Edits to a nanobody directed at an AraC family regulator

The target is an AraC family transcriptional regulator from Vibrio ishigakensis: MVSNLIKESLEIGFLDRVINFIESKLESEISLPMLSQYLGVSESTVKRKLASEKHTFSELVRDKRVSRGATLLRAGRTPITQIADACGYKTAAHFSAAFKSVYGCTPKTFRRERRQP

The starting nanobody, numbered sequentially along its chain, is: QVQLQESGGGLVQPGGSLRLSCAASGSIILLNDVGWYRQPPGKQREWVATIASFNEIDYADSVKGRFAISRDNAKNTVYLQMNDLKPEDTAVYYCNARNGRRSSWGQGTQVTVSS

Predicted starting complex, target first:
């Protein structure tokens, strides 16, 4: 167990380190063991710290991937299959399901209704 | 679930400026998107601007070049700088933040541009 001062310092930068890790690996497979190794703490510690902020690792990964997807959908006409790949999804179907769970609509609908002239 | 509070609205003459703030109750680095929306009198709420992950920013055509969105992670606040305000910018301005499967809306701040 780290001292109170050391523990407080770790917690201050913890979320930043998690998000930086996720964003650097969006196109790739991302796993909790990889994050645990990157942070130098156990998987259970990662889960506990994320849970104290009311998050799970899988939710954070999904949320960041679909946020990048939304940006790509707004930016142009890149095919949905290509966007899915750029966001780290193996299939357009997986991307679309994840996107719908976060944005409440399909990527196709999102692009159609939010396109700018 | 993050809670949001807008501030900075008010009454301003055409051509004037205002800066709106959206203060979040939690770490905004965890948020997917933070956006500004507005509801003009008697109309549906419409999108104004979004700041997303990787500081990717987008604007509605009607405000491009006049409005600027930004964020300060240390203050857990997103801003909307509104310049060259026009009567058609009159609306209640809301911020919206997405945190995973849920999004949160603030209560809104009134902006009135009167000639």
């Amino acid at each position: 167990m780290v001292s109170n001062l050391i523990k407080e310092s770790l917690e201050i930068g913890f979320l930043d380190r998690v998000i930086n890790f996720i964003e650097s690996k969006l196109e790739s497979e991302i796993s909790l063991p990889m994050l645990s190794q990157y942070l130098g703490v156990s998987e259970s510690t990662v889960k506990r710290k994320l849970a104290s902020e009311k998050h799970t690792f899988s939710e954070l990964v999904r949320d960041k991937r679909v946020s990048r997807g939304a940006t790509l959908l707004r930016a142009g006409r890149t095919p949905i299959t290509q966007i899915a790949d750029a966001c780290g999804y193996k299939t357009a179907a997986h991307f679309s399901a994840a996107f719908k769970s976060v944005y409440g609509c399909t990527p196709k609908t999102f692009r159609r209704e939010r396109r700018q002239p | 679930q993050v809670q949001l509070q807008e501030s900075g609205g008010g009454l301003v003459q055409p051509g004037g400026s205002l800066r709106l703030s959206c203060a979040a109750s939690g770490s905004i680095i965890l948020l997917n998107d933070v956006g500004w929306y507005r509801q003009p009198p008697g109309k549906q709420r419409e999108w104004v601007a979004t700041i997303a992950s990787f500081n990717e920013i987008d604007y509605a055509d009607s405000v491009k070049g006049r409005f600027a969105i930004s964020r300060d992670n240390a203050k857990n606040t997103v801003y909307l700088q509104m310049n060259d305000l026009k009567p058609e910018d009159t609306a209640v301005y809301y911020c919206n933040a997405r945190n995973g499967r849920r999004s949160s809306w603030g209560q809104g701040t009134q902006v009135t541009v009167s000639s």

All structures and binding outcomes here are computed predictions, and none has been measured experimentally.

The first round combines Asp33Tyr in CDR1 with Gly100Tyr in CDR3. The binder's Asp33 hydrogen-bonds to target Tyr103, while its Gly100 only grazes target Asp63 and Val102. The variant is predicted to be a worse binder than the parent sequence, the best design so far. It has no reliable placement on the target. A lost hydrogen bond or crowding by either new ring could be responsible.

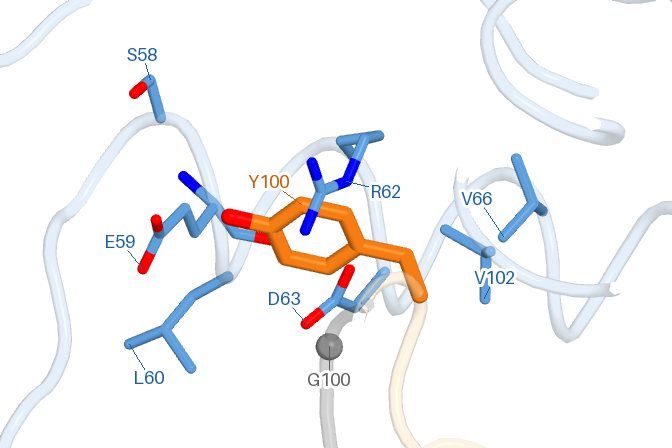
Gly100Tyr is laid onto the parent's pose near target Arg62, Asp63 and Val102, with the old residue gray, the new one orange and target residues blue. The close-ups each come from a single predicted structure, whose polar contacts are dashed; a bond that most other predictions lack is treated as absent in the text.

The second round makes Leu30Asp in CDR1, where the leucine rests against target Leu15 and His55. The edit's predicted effect is to weaken binding. No convincing pose emerges, probably because a carboxylate is costly to bury in this largely nonpolar patch.

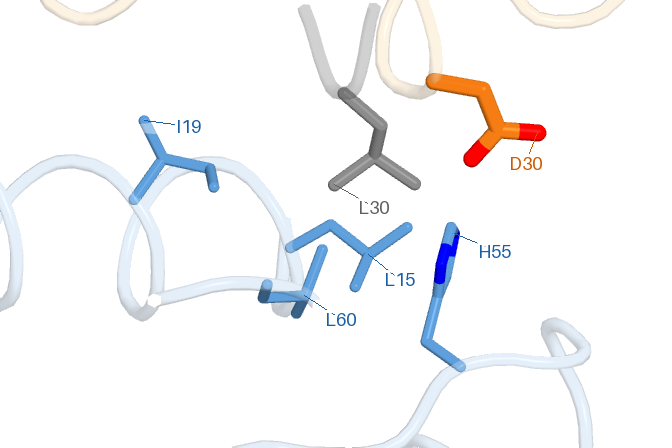
Leu30Asp is shown with target Leu15, Ile19, His55 and Leu60.

The third round pairs Arg98Ile with Asn99Gln in CDR3. The arginine lies against target Val102 and Tyr103 and hydrogen-bonds to the Val102 backbone, whereas the asparagine has no steady partner. Taken together, the edits may well leave binding about as tight as that of the parent sequence, which is retained. The isoleucine still meets target Tyr103 and the glutamine brushes target His55, suggesting that the arginine's hydrogen bond is dispensable.

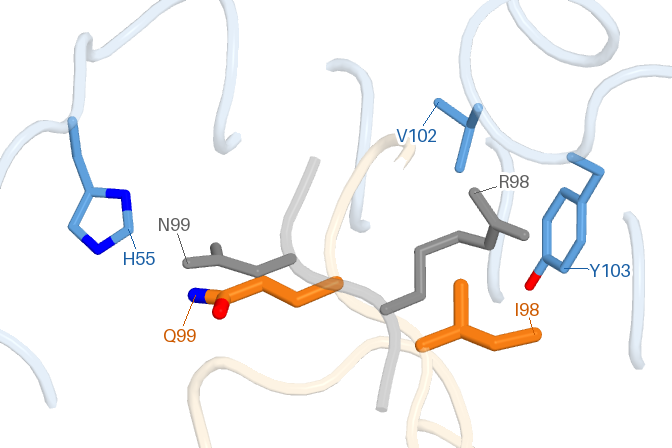
Arg98Ile and Asn99Gln are shown with target His55, Val102 and Tyr103.

In the fourth round, Arg101Trp replaces a CDR3 arginine that sits near the like charge of target Arg62. Introducing it brings a decline in predicted binding. The variant cannot be placed with confidence, so any relief of repulsion is perhaps outweighed by the difficulty of fitting a rigid indole.

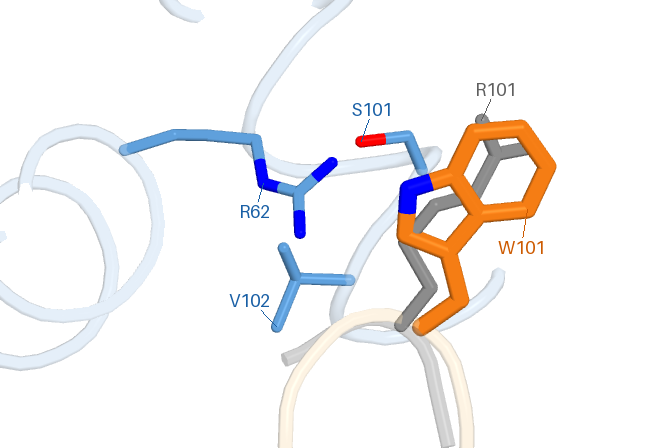
Arg101Trp is laid onto the parent's pose beside target Arg62, Ser101 and Val102.

The fifth round tests Arg98Phe, removing the arginine that contacts target Val102 and Tyr103. Grafting this edit onto the parent sequence loosens its modelled grip, and no dependable pose is found. Since isoleucine was tolerated here alongside Asn99Gln, the ring's shape is a likelier cause than the lost charge.

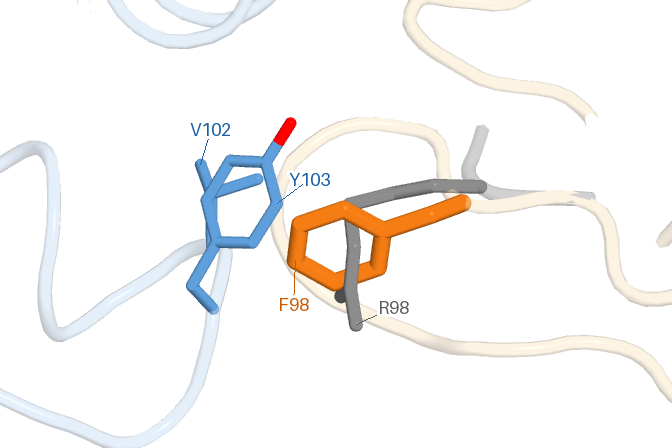
Arg98Phe is laid onto the parent's pose beside target Val102 and Tyr103.

The sixth round combines Ile29His in CDR1 with Gly100Pro. The isoleucine packs against target Asp16 and Ile19 and bonds through its backbone to target Lys64, while the glycine makes only glancing contact. The computed outcome is a binder likely looser than the parent sequence. Its position is unresolved, and either a polar ring at 29 or a stiffened CDR3 might be the cause.

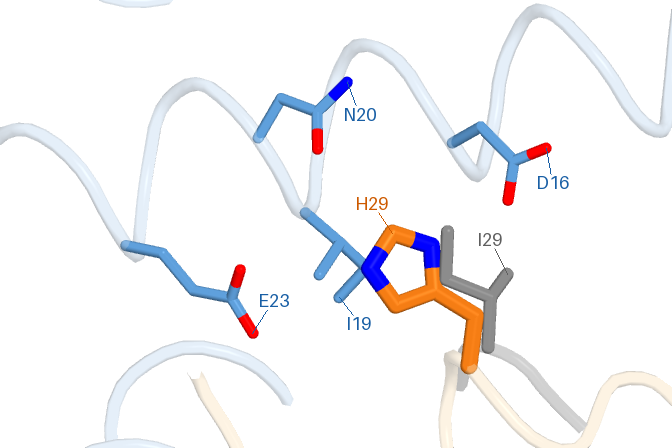
Ile29His is shown with target Asp16, Ile19, Asn20 and Glu23.

The seventh round joins Ile29Leu, at that same contact with target Asp16 and Ile19, to Phe54Leu in CDR2, where the ring touches target Glu23, Leu26 and Arg68. This variant is predicted to be about as good a binder as the parent sequence, which stays in place. The binder's Leu29 preserves the isoleucine's contacts, but its Leu54 reaches only target Glu23, and its Glu56 loses a hydrogen bond to target Thr71. New packing of binder Tyr37 on target Gln116 and binder Ser53 on target Glu23 may compensate.

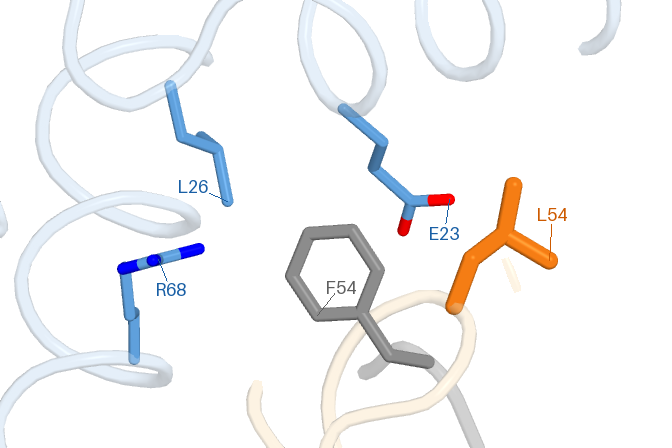
Phe54Leu is shown with target Glu23, Leu26 and Arg68.

The eighth round makes Leu30Ile and Arg98Gly, changing the residue against target Leu15 and His55 and the one against target Val102 and Tyr103. Their predicted effect is to strengthen binding greatly, and the variant becomes the parent sequence. The pose shifts: the binder's Ile30 packs against target Ile19, His55 and Leu60, while its Gly98 has no steady contact. Binder Asn32 gains a hydrogen bond to target Lys64 and packing on Ser67, and binder Asp33 now rests on target Tyr103. Removing the arginine may let CDR1 settle with isoleucine in the nonpolar patch, but neither edit is tested alone.

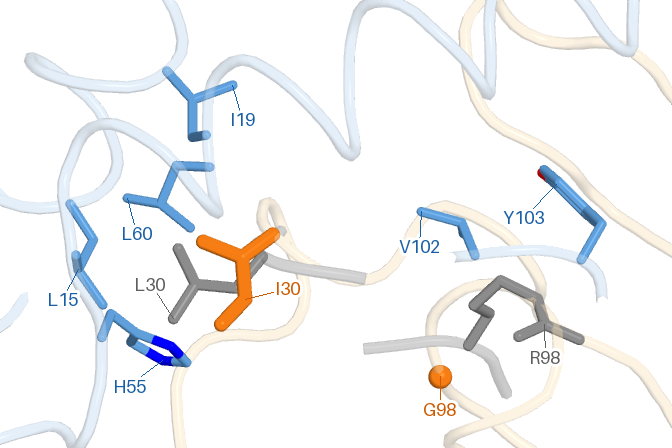
Leu30Ile and Arg98Gly are shown with target Leu15, Ile19, His55, Leu60, Val102 and Tyr103.

The ninth round tests Asn99Arg, whose asparagine now lies against target Asp63. Taken alone, this edit is expected to make binding far less tight than in the new parent sequence. No trustworthy pose remains. Although the neighbouring acid might seem to invite a positive charge, arginine is plausibly too long to fit without disturbing other contacts.

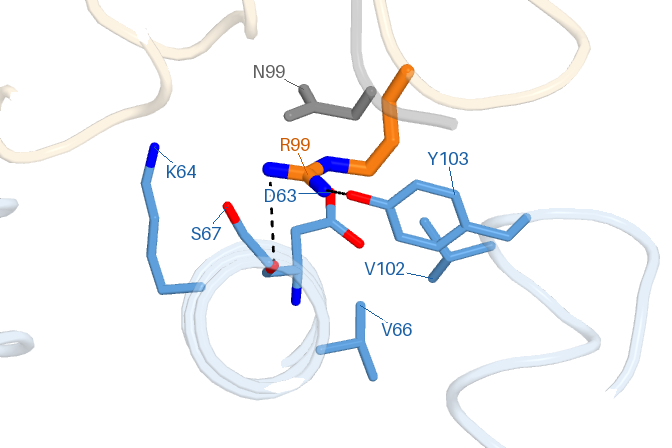
Asn99Arg is shown with target Asp63, Lys64, Ser67 and Tyr103.

The tenth round pairs Asn32Pro with Arg101Asp. The CDR1 asparagine hydrogen-bonds to target Lys64 and packs against it and Ser67; the arginine shares a backbone hydrogen bond with target Val102 and touches Tyr103 and Gly104. Introducing both gives a steep decline in predicted binding. The proline touches target Asp63 and bonds through its backbone to Ser67, but the aspartate has no steady partner and binder Asn99 leaves target Asp63. Backbone bonds from binder Ile29 and Leu31 to target Lys64 apparently cannot offset losses in two loops.

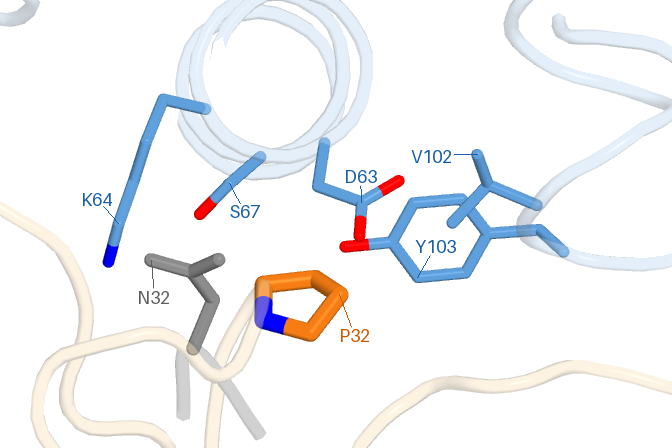
Asn32Pro is shown with target Asp63, Lys64 and Ser67.

In the eleventh round, Phe54Met replaces the ring lying against target Glu23, Leu26 and Arg68. Placed on the parent sequence, it loosens the modelled grip. Methionine keeps only target Glu23. Binder Ile29 and Leu31 gain backbone bonds to target Lys64, but binder Asn32 loses its bond to that lysine and binder Asp33 its packing on target Tyr103. A broad ring seems to cover this surface better, although leucine was tolerated in the earlier pose alongside Ile29Leu.

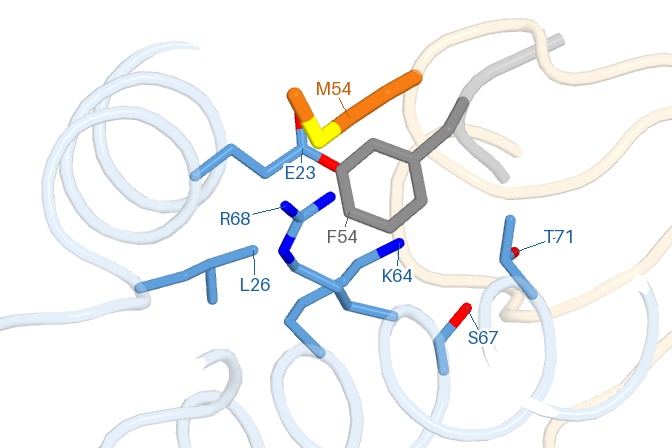
Phe54Met is shown with target Glu23, Leu26 and Arg68.

The twelfth round combines Asp33Asn with Ser53Asn. The aspartate hydrogen-bonds to and packs against target Tyr103, and the CDR2 serine hydrogen-bonds to target Ser67. The computed outcome is a binder likely far looser than the parent sequence, with no settled pose. Position 33 may need its charge, or position 53 a small side chain, and the pair cannot distinguish these explanations.

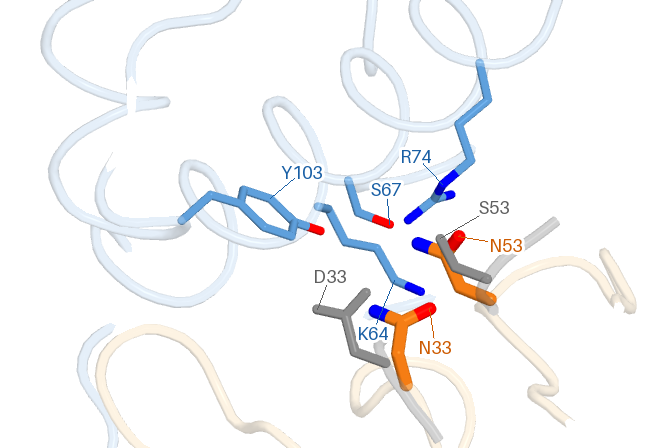
Asp33Asn and Ser53Asn are laid onto the parent's pose near target Lys64, Ser67, Arg74 and Tyr103.

The thirteenth round makes Glu56Tyr in CDR2, where the glutamate hydrogen-bonds to target Thr71 and forms a salt bridge with Arg74. The variant is predicted to be a better binder and becomes the parent sequence. Tyrosine packs against both of those residues. Binder Ser53 gains a backbone bond to target Thr71, and binder Phe54 adds packing on target Ser67 and Thr71. Broader coverage of this helix probably outweighs the loss of a solvent-accessible salt bridge.

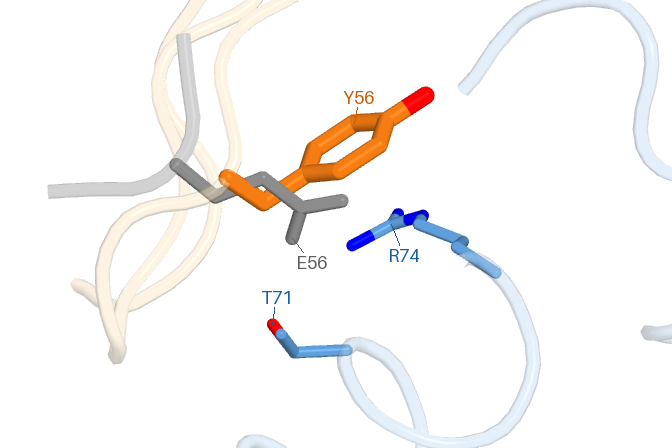
Glu56Tyr is shown with target Thr71 and Arg74.

The fourteenth round combines Phe54Met with Asn99Arg. The phenylalanine now spans target Leu26, Lys64, Ser67, Arg68 and Thr71, and the asparagine touches target Asp63. The pair's predicted effect is to weaken binding severely. The arginine still meets target Asp63, but the methionine only skims target Glu23 and Arg68. The pose shifts, and binder Ile29 and Ile30 lose target Ile19 to binder Leu31. Each edit was unfavorable alone, so both probably contribute.

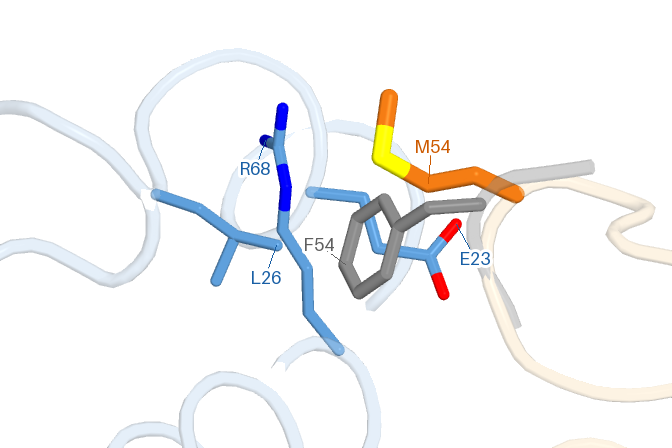
Phe54Met is shown near target Glu23, Leu26 and Arg68, with the parent binder laid onto the new pose.

The fifteenth round pairs Gly98Phe, at a position without steady contact, with Asn99Arg beside target Asp63. Taken together, they are expected to bind far less tightly than the parent sequence. The phenylalanine packs against target Val102, Tyr103 and Pro117, and the arginine forms a salt bridge with target Asp63 and a hydrogen bond to His55. Yet binder Asn32 loses its hold on target Lys64 and Ser67, suggesting that these attractive CDR3 contacts come at the expense of CDR1.

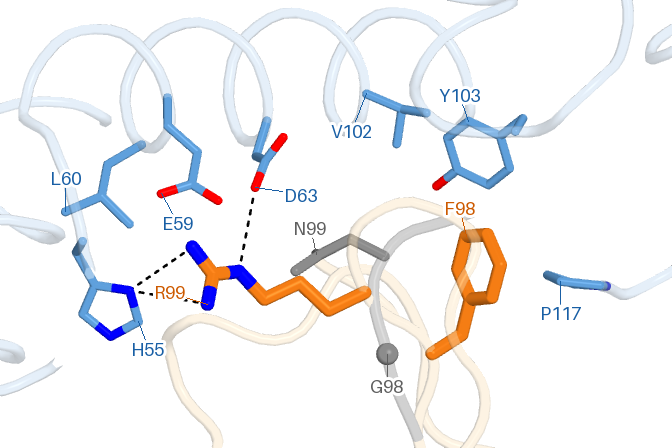
Gly98Phe and Asn99Arg are shown with target His55, Asp63, Val102, Tyr103 and Pro117.

The sixteenth round combines Gly98Phe with Arg101Gly. The glycine has no steady partner, while the arginine touches target Gly104 and shares a backbone bond with Val102. Introducing both brings a large decline in predicted binding. The backbone bond survives and the phenylalanine meets target Tyr103, but the pose shifts: binder Ile29 leaves target Asp16 and Ile19, and binder Asn32 loses its bond to target Lys64. A ring at 98 may again displace CDR1, although the missing arginine could also matter.

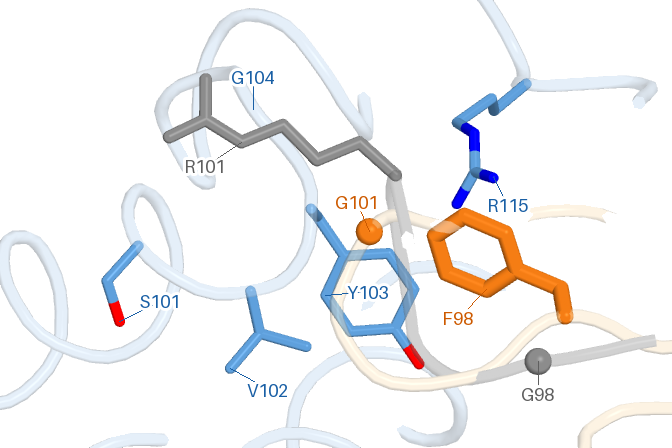
Gly98Phe and Arg101Gly are shown with target Ser101, Val102, Tyr103 and Gly104.

The best design overall carries Leu30Ile, Glu56Tyr and Arg98Gly, and is predicted to bind far better than the starting nanobody, with a confidently modelled interface: QVQLQESGGGLVQPGGSLRLSCAASGSIIILNDVGWYRQPPGKQREWVATIASFNYIDYADSVKGRFAISRDNAKNTVYLQMNDLKPEDTAVYYCNAGNGRRSSWGQGTQVTVSS

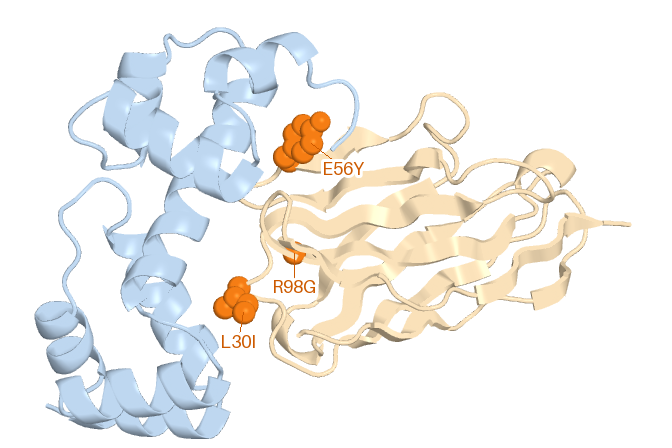
The final complex is shown with the target pale blue, the binder pale orange and side chains that differ from the start as orange spheres.

Against this target, the predictions favor aliphatic side chains at binder positions 29 and 30, covering target Asp16, Ile19, His55 and Leu60. They favor keeping binder Asn32 against target Lys64 and Ser67, and binder Asp33, which finally bonds to both target Tyr103 and Arg74, although neither position is tested alone. In CDR2 they favor a small Ser53 followed by aromatic rings at 54 and 56, along the target helix from Lys64 to Arg74. In CDR3 they favor glycine at 98, as paired with Ile30, a compact Asn99 beside target Asp63, and Arg101 beside target Val102 and Gly104. The choices they disfavor are aspartate at binder position 30, methionine at 54, phenylalanine at 98, arginine at 99 and tryptophan at 101, along with new CDR3 contacts that pull CDR1 out of place.